# Binding a strand edge and its neighbouring helix on shikimate kinase

An exposed β-strand edge offers backbone hydrogen bonds, but water can satisfy those too, so a binder generally has to bury nonpolar surface as well. At this site on shikimate kinase from Clostridia, that surface lay largely on an adjacent helix, where aromatic rings were mixed with polar and charged side chains.

Target sequence: MTVTLIGMPGVGKSCMGKVLARRMKLKLIDGDKLIEQNTGRELHEIISTDGLDAFKKIEEDTLLSISGDGLVISPGGSAVYYEAAMEHFKSLGPVVYLYASPEVLTERLGDFSKRGIVLADGMTLTDLYLERAPLYEKYADIIIDCNGEEYQKYQNRLVTSLFAYKKYKAR

Starting minibinder: MSEEEEDREMFEEILDFARENGILLLFNPEKEQFIAAAVPKDMTEEDYRRYVKEKVAAYLASLQ

Computed backbone of the complex, before any changes:
Amino acid sequence: MTVTLIGMPGVGKSCMGKVLARRMKLKLIDGDKLIEQNTGRELHEIISTDGLDAFKKIEEDTLLSISGDGLVISPGGSAVYYEAAMEHFKSLGPVVYLYASPEVLTERLGDFSKRGIVLADGMTLTDLYLERAPLYEKYADIIIDCNGEEYQKYQNRLVTSLFAYKKYKAR
Amino acid sequence: MSEEEEDREMFEEILDFARENGILLLFNPEKEQFIAAAVPKDMTEEDYRRYVKEKVAAYLASLQ
Repeated sequence: MTVTLIGMPGVGKSCMGKVLARRMKLKLIDGDKLIEQNTGRELHEIISTDGLDAFKKIEEDTLLSISGDGLVISPGGSAVYYEAAMEHFKSLGPVVYLYASPEVLTERLGDFSKRGIVLADGMTLTDLYLERAPLYEKYADIIIDCNGEEYQKYQNRLVTSLFAYKKYKAR
Repeated sequence: MSEEEEDREMFEEILDFARENGILLLFNPEKEQFIAAAVPKDMTEEDYRRYVKEKVAAYLASLQ
């Protein structure tokens, strides 16, 4: 089984990806690291030197190149904007949306989220959420409620949902 | 065993596992989408189902 994780900054997607890969003996593929490995360049360097349009093409091509069984795919935050990449991930296995409300996400990110980290000028985390949430919901095969305070409960929800998904698809 | 009996046994296993872990597992058949959430202590399953339906917009999940 290959699994793709999507969700907002602050939901714990990176940590969940590592845990899932370890527990299910899957290989973690970090989309941003894969871009850096394939190009030999850091993401900010690609954007500053080649421009955003070139970066988007490199990102989409890199995501489309990911294939095989036994993976946990953790693409970058922009992946949901690439319809072809998202449909590709859905063909490999379930796409899992790790959901938390903007209020919970803001608390988890703390004060540094207000310093404009990876956000456009004047854009709040809530603005980004409103833009992306319809895309997360569109592509998700599984939605996991991550609003509670206990991380172990999110892992259990994910494992239970993967079991249900696998049973459903095997029918 | 009939296909309906196999499906019933499958969903019974899923429901038992979810309940043992305090998980509300919902399924939207139109999107073939699972939603997994906590069962709040001070909320009935029916109130929580209503909340999830509102979150999934116009899609109605068959809650069993």

All structures and outcomes here were computed, with each verdict drawn from a modelled interface and none from an experiment. Each mutant was built on the best design so far, called the working design, and compared with it. Mutations were always in the 64-residue binder, and residues numbered above 130 belong to the target.

## The binder's strands and the loop before them

With p.Phe27Gly/p.Phe34Leu, predicted affinity fell sharply. Binder Phe27, on the first strand, had rested against target Tyr168. Phe34, on the second, had paired its backbone with target Asp141 and Ile143 while its ring lay against Ala164, Tyr165 and Tyr168. The mutant could not be placed reliably on the target. Loss of aromatic packing was a plausible cause, though the damage could not be assigned to either mutation alone.

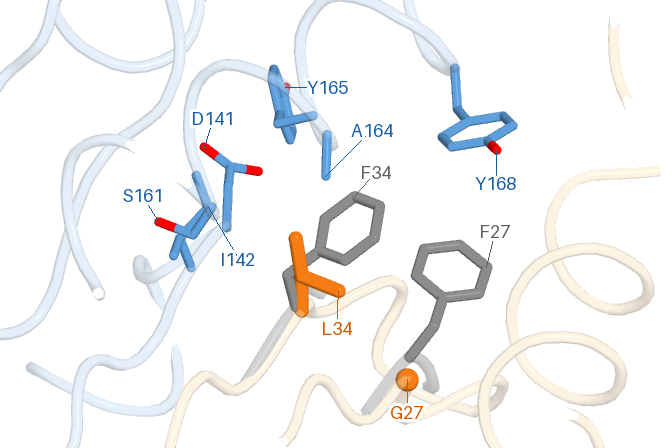
The p.Phe27Gly/p.Phe34Leu sites, with old side chains in gray, new ones in orange and target residues, including Ala164, Tyr165 and Tyr168, in blue. Each close-up shows one of several predicted models, with close polar atoms joined by dashes; the description keeps to bonds found in a majority of the models.

The loop mutation p.Ile23Val was predicted to be beneficial and entered the working design. Isoleucine had touched target Arg157 and Thr160. Valine kept both and added Asn156, while binder Leu25 came against target Ser161. Valine has the same β-branching with one carbon fewer, which may have let the loop settle closer to the target helix.

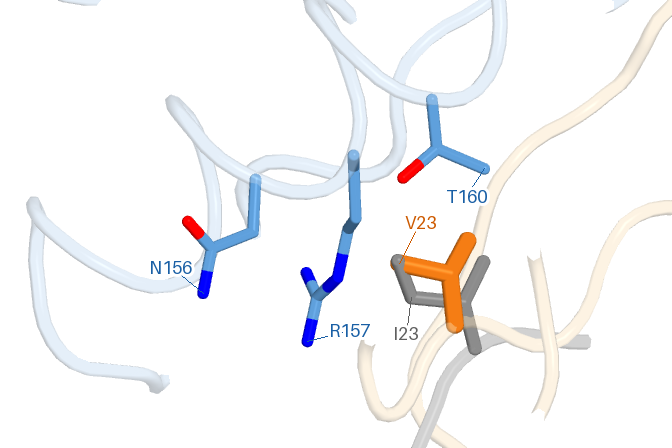
The p.Ile23Val site with target Asn156, Arg157 and Thr160.

On the second strand, p.Glu32Met was expected to give a much weaker binder. Glutamate had lain against target Tyr168, hydrogen-bonded to it and formed a salt bridge with Arg171. Methionine kept only the packing. Binder Asp7 picked up a bridge to Arg171, but Leu25 and Gln33 lost their respective contacts with target Ser161 and Ile143. A long nonpolar chain may have suited this partly polar spot poorly and disturbed its neighbours.

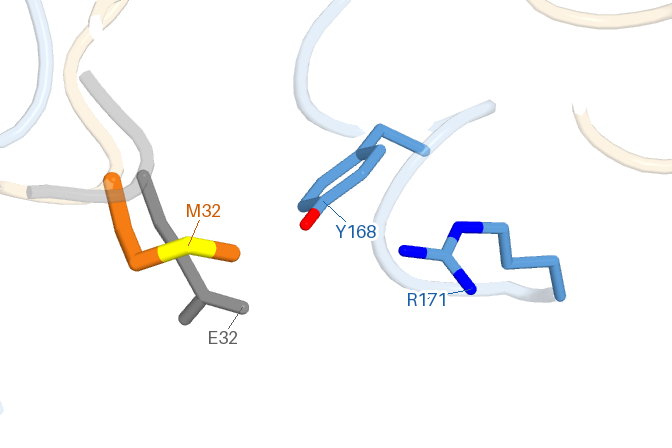
The p.Glu32Met site with target Tyr168 and Arg171.

Predicted affinity was far lower for p.Gln33Lys/p.Phe34Tyr. Binder Gln33 had hydrogen-bonded to the backbone of target Glu137 and Ala140 and leaned on Ile143, right beside the strand pairing made by Phe34. Lysine lacks glutamine's amide, and tyrosine adds a hydroxyl to a ring used for packing. Either could have mattered, but the mutant gave no trustworthy bound arrangement to inspect.

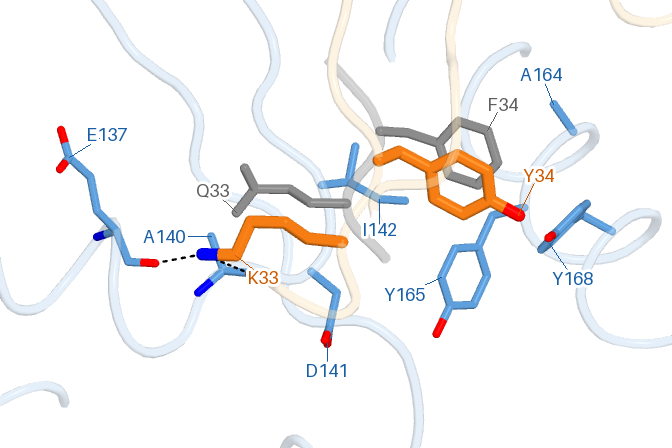
The p.Gln33Lys/p.Phe34Tyr sites with target residues including Glu137, Ala140, Tyr165 and Tyr168.

## The first helix and the end of the pairing strand

Predicted affinity rose with p.Phe17Val/p.Ala37Gly, and both mutations were carried forward. In the binder's first helix, Phe17 had contacted target Thr160 and Phe163. Valine retained Phe163 only, and binder Asn21 gained a hydrogen bond to Thr160, perhaps because the ring had vacated that space. On the second strand, Ala37 had sat against target Asp145, whereas glycine only grazed Asp145 and Arg157. Binder Leu25 also lost its packing against Ser161. This mutant alone could not apportion the benefit.

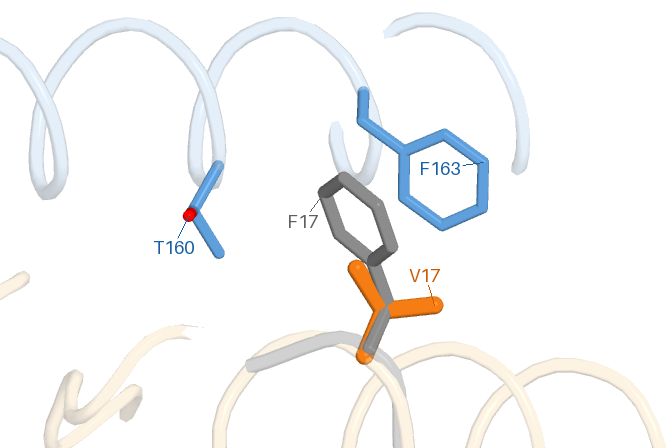
The p.Phe17Val site with target Thr160 and Phe163.

The charge reversal p.Glu6Arg, early in the first helix, was predicted to be neutral and was not kept. Neither side chain made a persistent target contact in this comparison, which probably explained the tolerance.

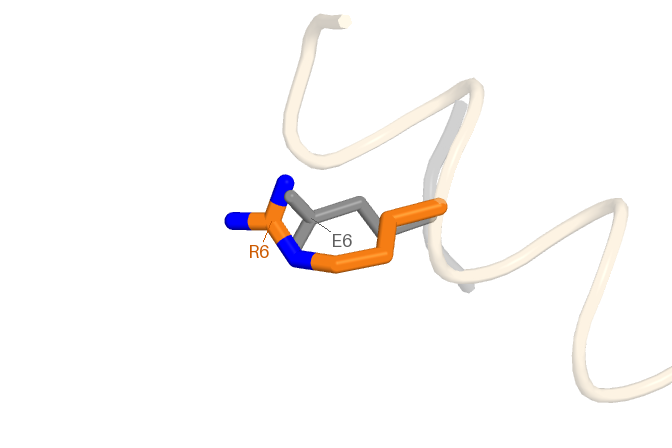
The p.Glu6Arg site, with no target residue near enough to draw.

The reversion p.Gly37Ala was expected to hurt, so glycine stayed. Both residues merely brushed target Asp145 and Arg157, yet with alanine the hydrogen bond from binder Asn21 to target Thr160 disappeared. Glycine therefore had value of its own in this background, possibly because its backbone freedom let the strand and helix engage the target together.

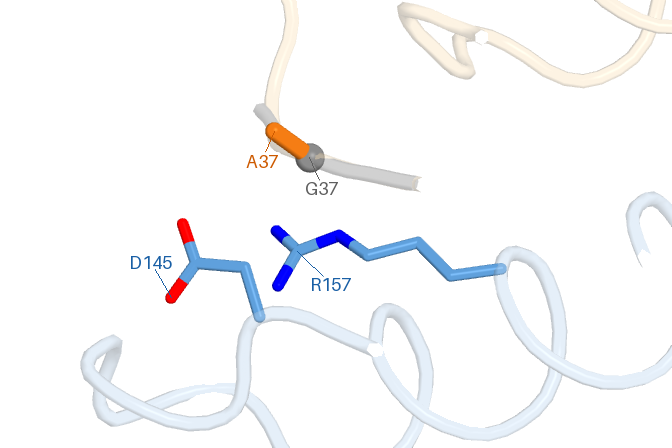
The p.Gly37Ala site with target Asp145 and Arg157.

## Around target Tyr168 and Ile143

The pair p.Ile14Leu/p.Phe34Tyr was predicted to be strongly deleterious. In the first helix, leucine preserved the contacts of Ile14 with target Ala164 and Lys167 and added Phe163. Binder Tyr34 kept the strand pairing and the contacts with Ala164 and Tyr165, but it gained Ile142 and lost Tyr168. Both mutants containing Tyr34 had now fared badly, suggesting that the hydroxyl was hard to accommodate, although neither isolated it.

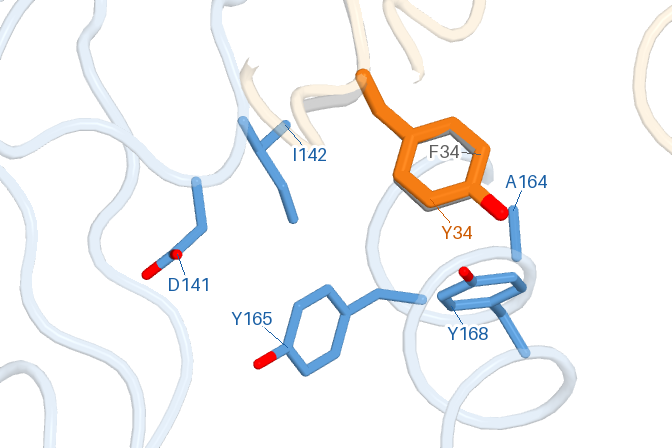
The p.Phe34Tyr site with target Asp141, Ile142, Ala164, Tyr165 and Tyr168.

Adding a hydroxyl on the first strand through p.Phe27Tyr lowered predicted affinity. The ring still met target Tyr168 and now hydrogen-bonded to it, but binder Glu32 lost its packing against that residue. The new bond may not have repaid the lost packing and the cost of stripping water from the hydroxyl.

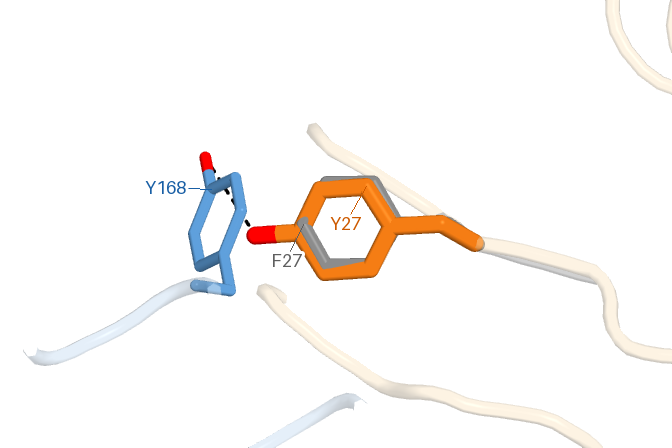
The p.Phe27Tyr site with target Tyr168.

With p.Glu32Val, predicted affinity was essentially unchanged, and the working design kept glutamate. Valine stayed against target Tyr168 without the hydrogen bond, so that bond appeared dispensable here. Unlike methionine, valine is compact and favors β-strands, which may have compensated. The background also differed, since Glu32 no longer had a salt bridge with Arg171 to lose.

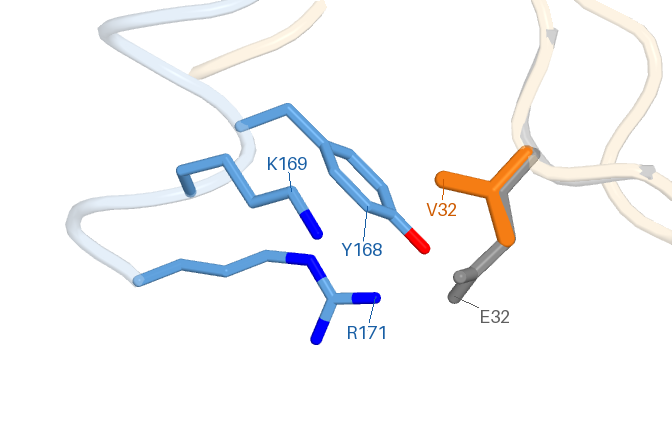
The p.Glu32Val site with target Tyr168, Lys169 and Arg171.

Further along that strand, p.Ile35Met was expected to make a weaker binder. Both side chains contacted target Ile143. Elsewhere, binder Leu25 regained Ser161 while Asn21 lost its hydrogen bond to Thr160. Replacing a β-branched residue with a flexible one may have shifted how the binder sat.

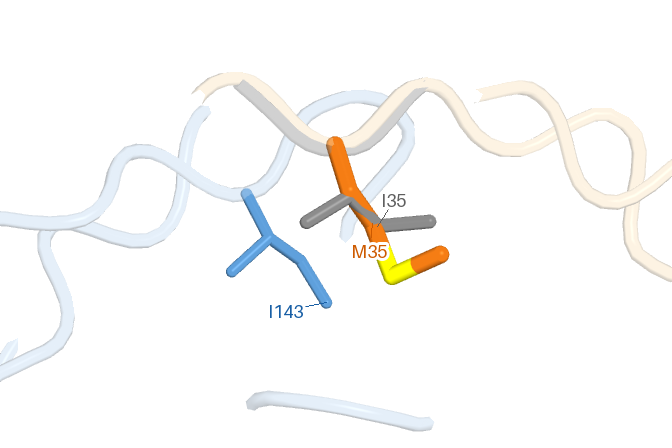
The p.Ile35Met site with target Ile143.

Predicted affinity fell steeply with p.Glu32Tyr. Where glutamate had packed and hydrogen-bonded with target Tyr168, tyrosine made only glancing contact with it and with Asp141. Binder Gln33 moved from target Ile143 to Asp141, and Leu25 met Ser161. Together with methionine and valine, this suggested that shape mattered more than charge at position 32, as both larger replacements drew Gln33 off Ile143.

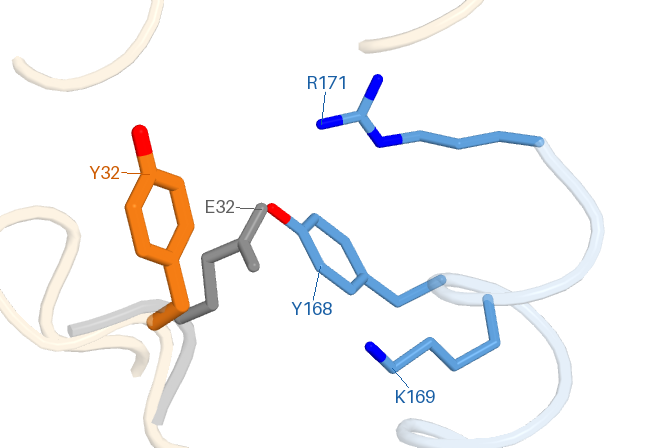
The p.Glu32Tyr site with target Tyr168, Lys169 and Arg171.

## Along the target helix

The loop mutation p.Val23Tyr was expected to hurt badly. Valine had nestled against target Asn156, Arg157 and Thr160, and no dependable docking emerged for the mutant. Since valine had also outperformed isoleucine, limited room was the simplest inference.

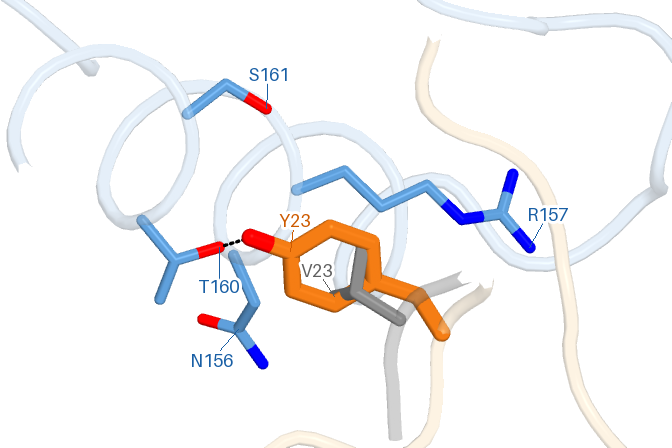
The p.Val23Tyr site with target Asn156, Arg157, Thr160 and Ser161.

Near the end of the binder's second helix, p.Leu63Lys gave higher predicted affinity and joined the working design. Leucine had made no lasting target contact, and lysine only skimmed Tyr168. However, binder Ile14 and Tyr59 now reached Tyr168 as Phe11 left it, and Asn21 added a backbone hydrogen bond to target Asn156. The benefit therefore seemed indirect, perhaps arising from a repacking of the helices around Tyr168.

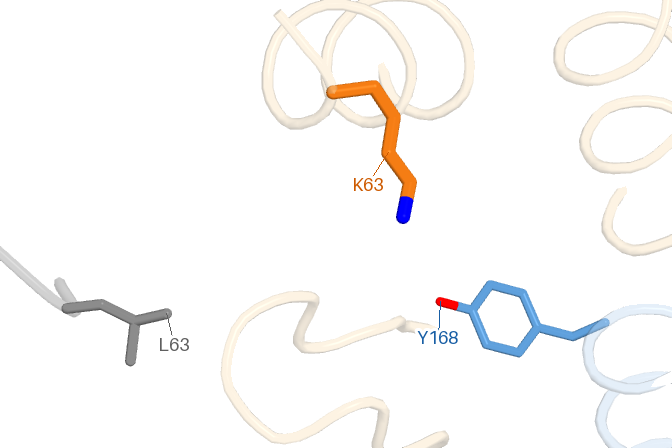
The p.Leu63Lys site with target Tyr168, the old binder superposed on the new pose.

The combination p.Leu25Met/p.Asp42Gly was predicted to be deleterious. On the first strand, Leu25 had scarcely reached target Ser161 and Ala164, whereas methionine pressed against both and against Thr160. Loop position 42 had no stable target contact either way. Binder Phe11 replaced Ile14 on Tyr168, Asn21 lost its bond to Thr160, and Val23 lost Asn156.

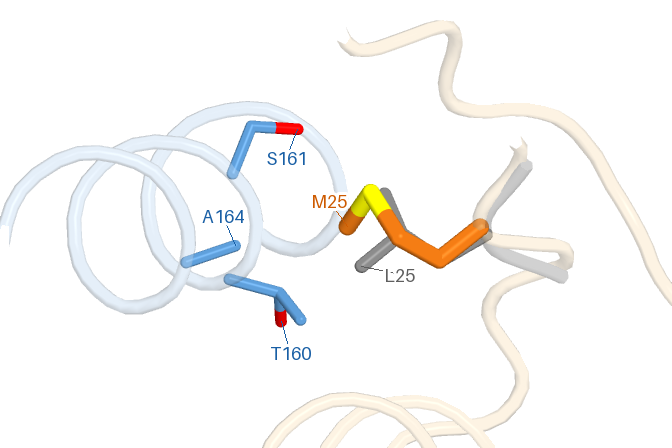
The p.Leu25Met site with target Thr160, Ser161 and Ala164.

On its own, p.Leu25Met also lowered predicted affinity, so the loss did not require the loop mutation. Methionine made the same added contacts, and the bond from binder Asn21 to target Thr160 again vanished. Binder Ile14 and Tyr59 left Tyr168 as Phe11 returned. The longer chain may have acted as a wedge, gaining local packing at the expense of the wider fit.

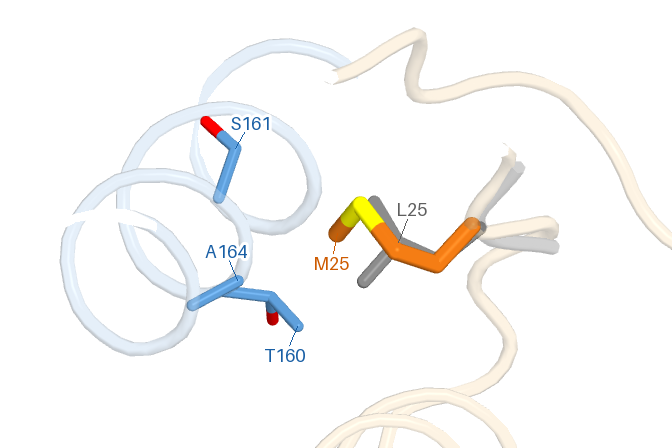
The p.Leu25Met mutation beside target Thr160, Ser161 and Ala164.

## The interface as a whole

The best design carried p.Phe17Val/p.Ile23Val/p.Ala37Gly/p.Leu63Lys. Its interface was modelled with confidence, and its predicted affinity was far higher than that of the start.

Final sequence: MSEEEEDREMFEEILDVARENGVLLLFNPEKEQFIAGAVPKDMTEEDYRRYVKEKVAAYLASKQ

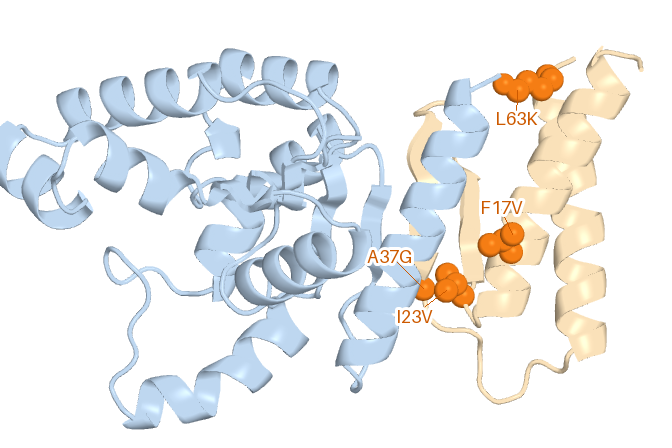
The whole final complex, with the target in pale blue, the binder in pale orange and side chains that differ from the start as orange spheres.

The predictions favored a binder that paired the backbone of Phe34 and Ala36 with target Asp141, Ile143 and Asp145, supported by Gln33 and β-branched Ile35 and followed by glycine at 37. Target Tyr168 was the centre of the packing, surrounded by binder Met10, Ile14, Phe27, Glu32, Phe34 and Tyr59. Phenylalanine was preferred at 27 and, on evidence from double mutants only, at 34. Position 32 accepted glutamate or valine, and lysine was preferred to leucine at 63.

Along the target helix, the favored arrangement had compact valine at 23, valine at 17 (tested only alongside another mutation) and Asn21 hydrogen-bonded to target Thr160. In the final model, binder Glu13 formed a salt bridge with target Lys167, as did Glu6 and Asp7 with Arg171, although position 6 had earlier tolerated charge reversal. The predictions disfavored tyrosine at 23, 27 and 32 and methionine at 25, 32 and 35, even where a replacement gained contacts of its own.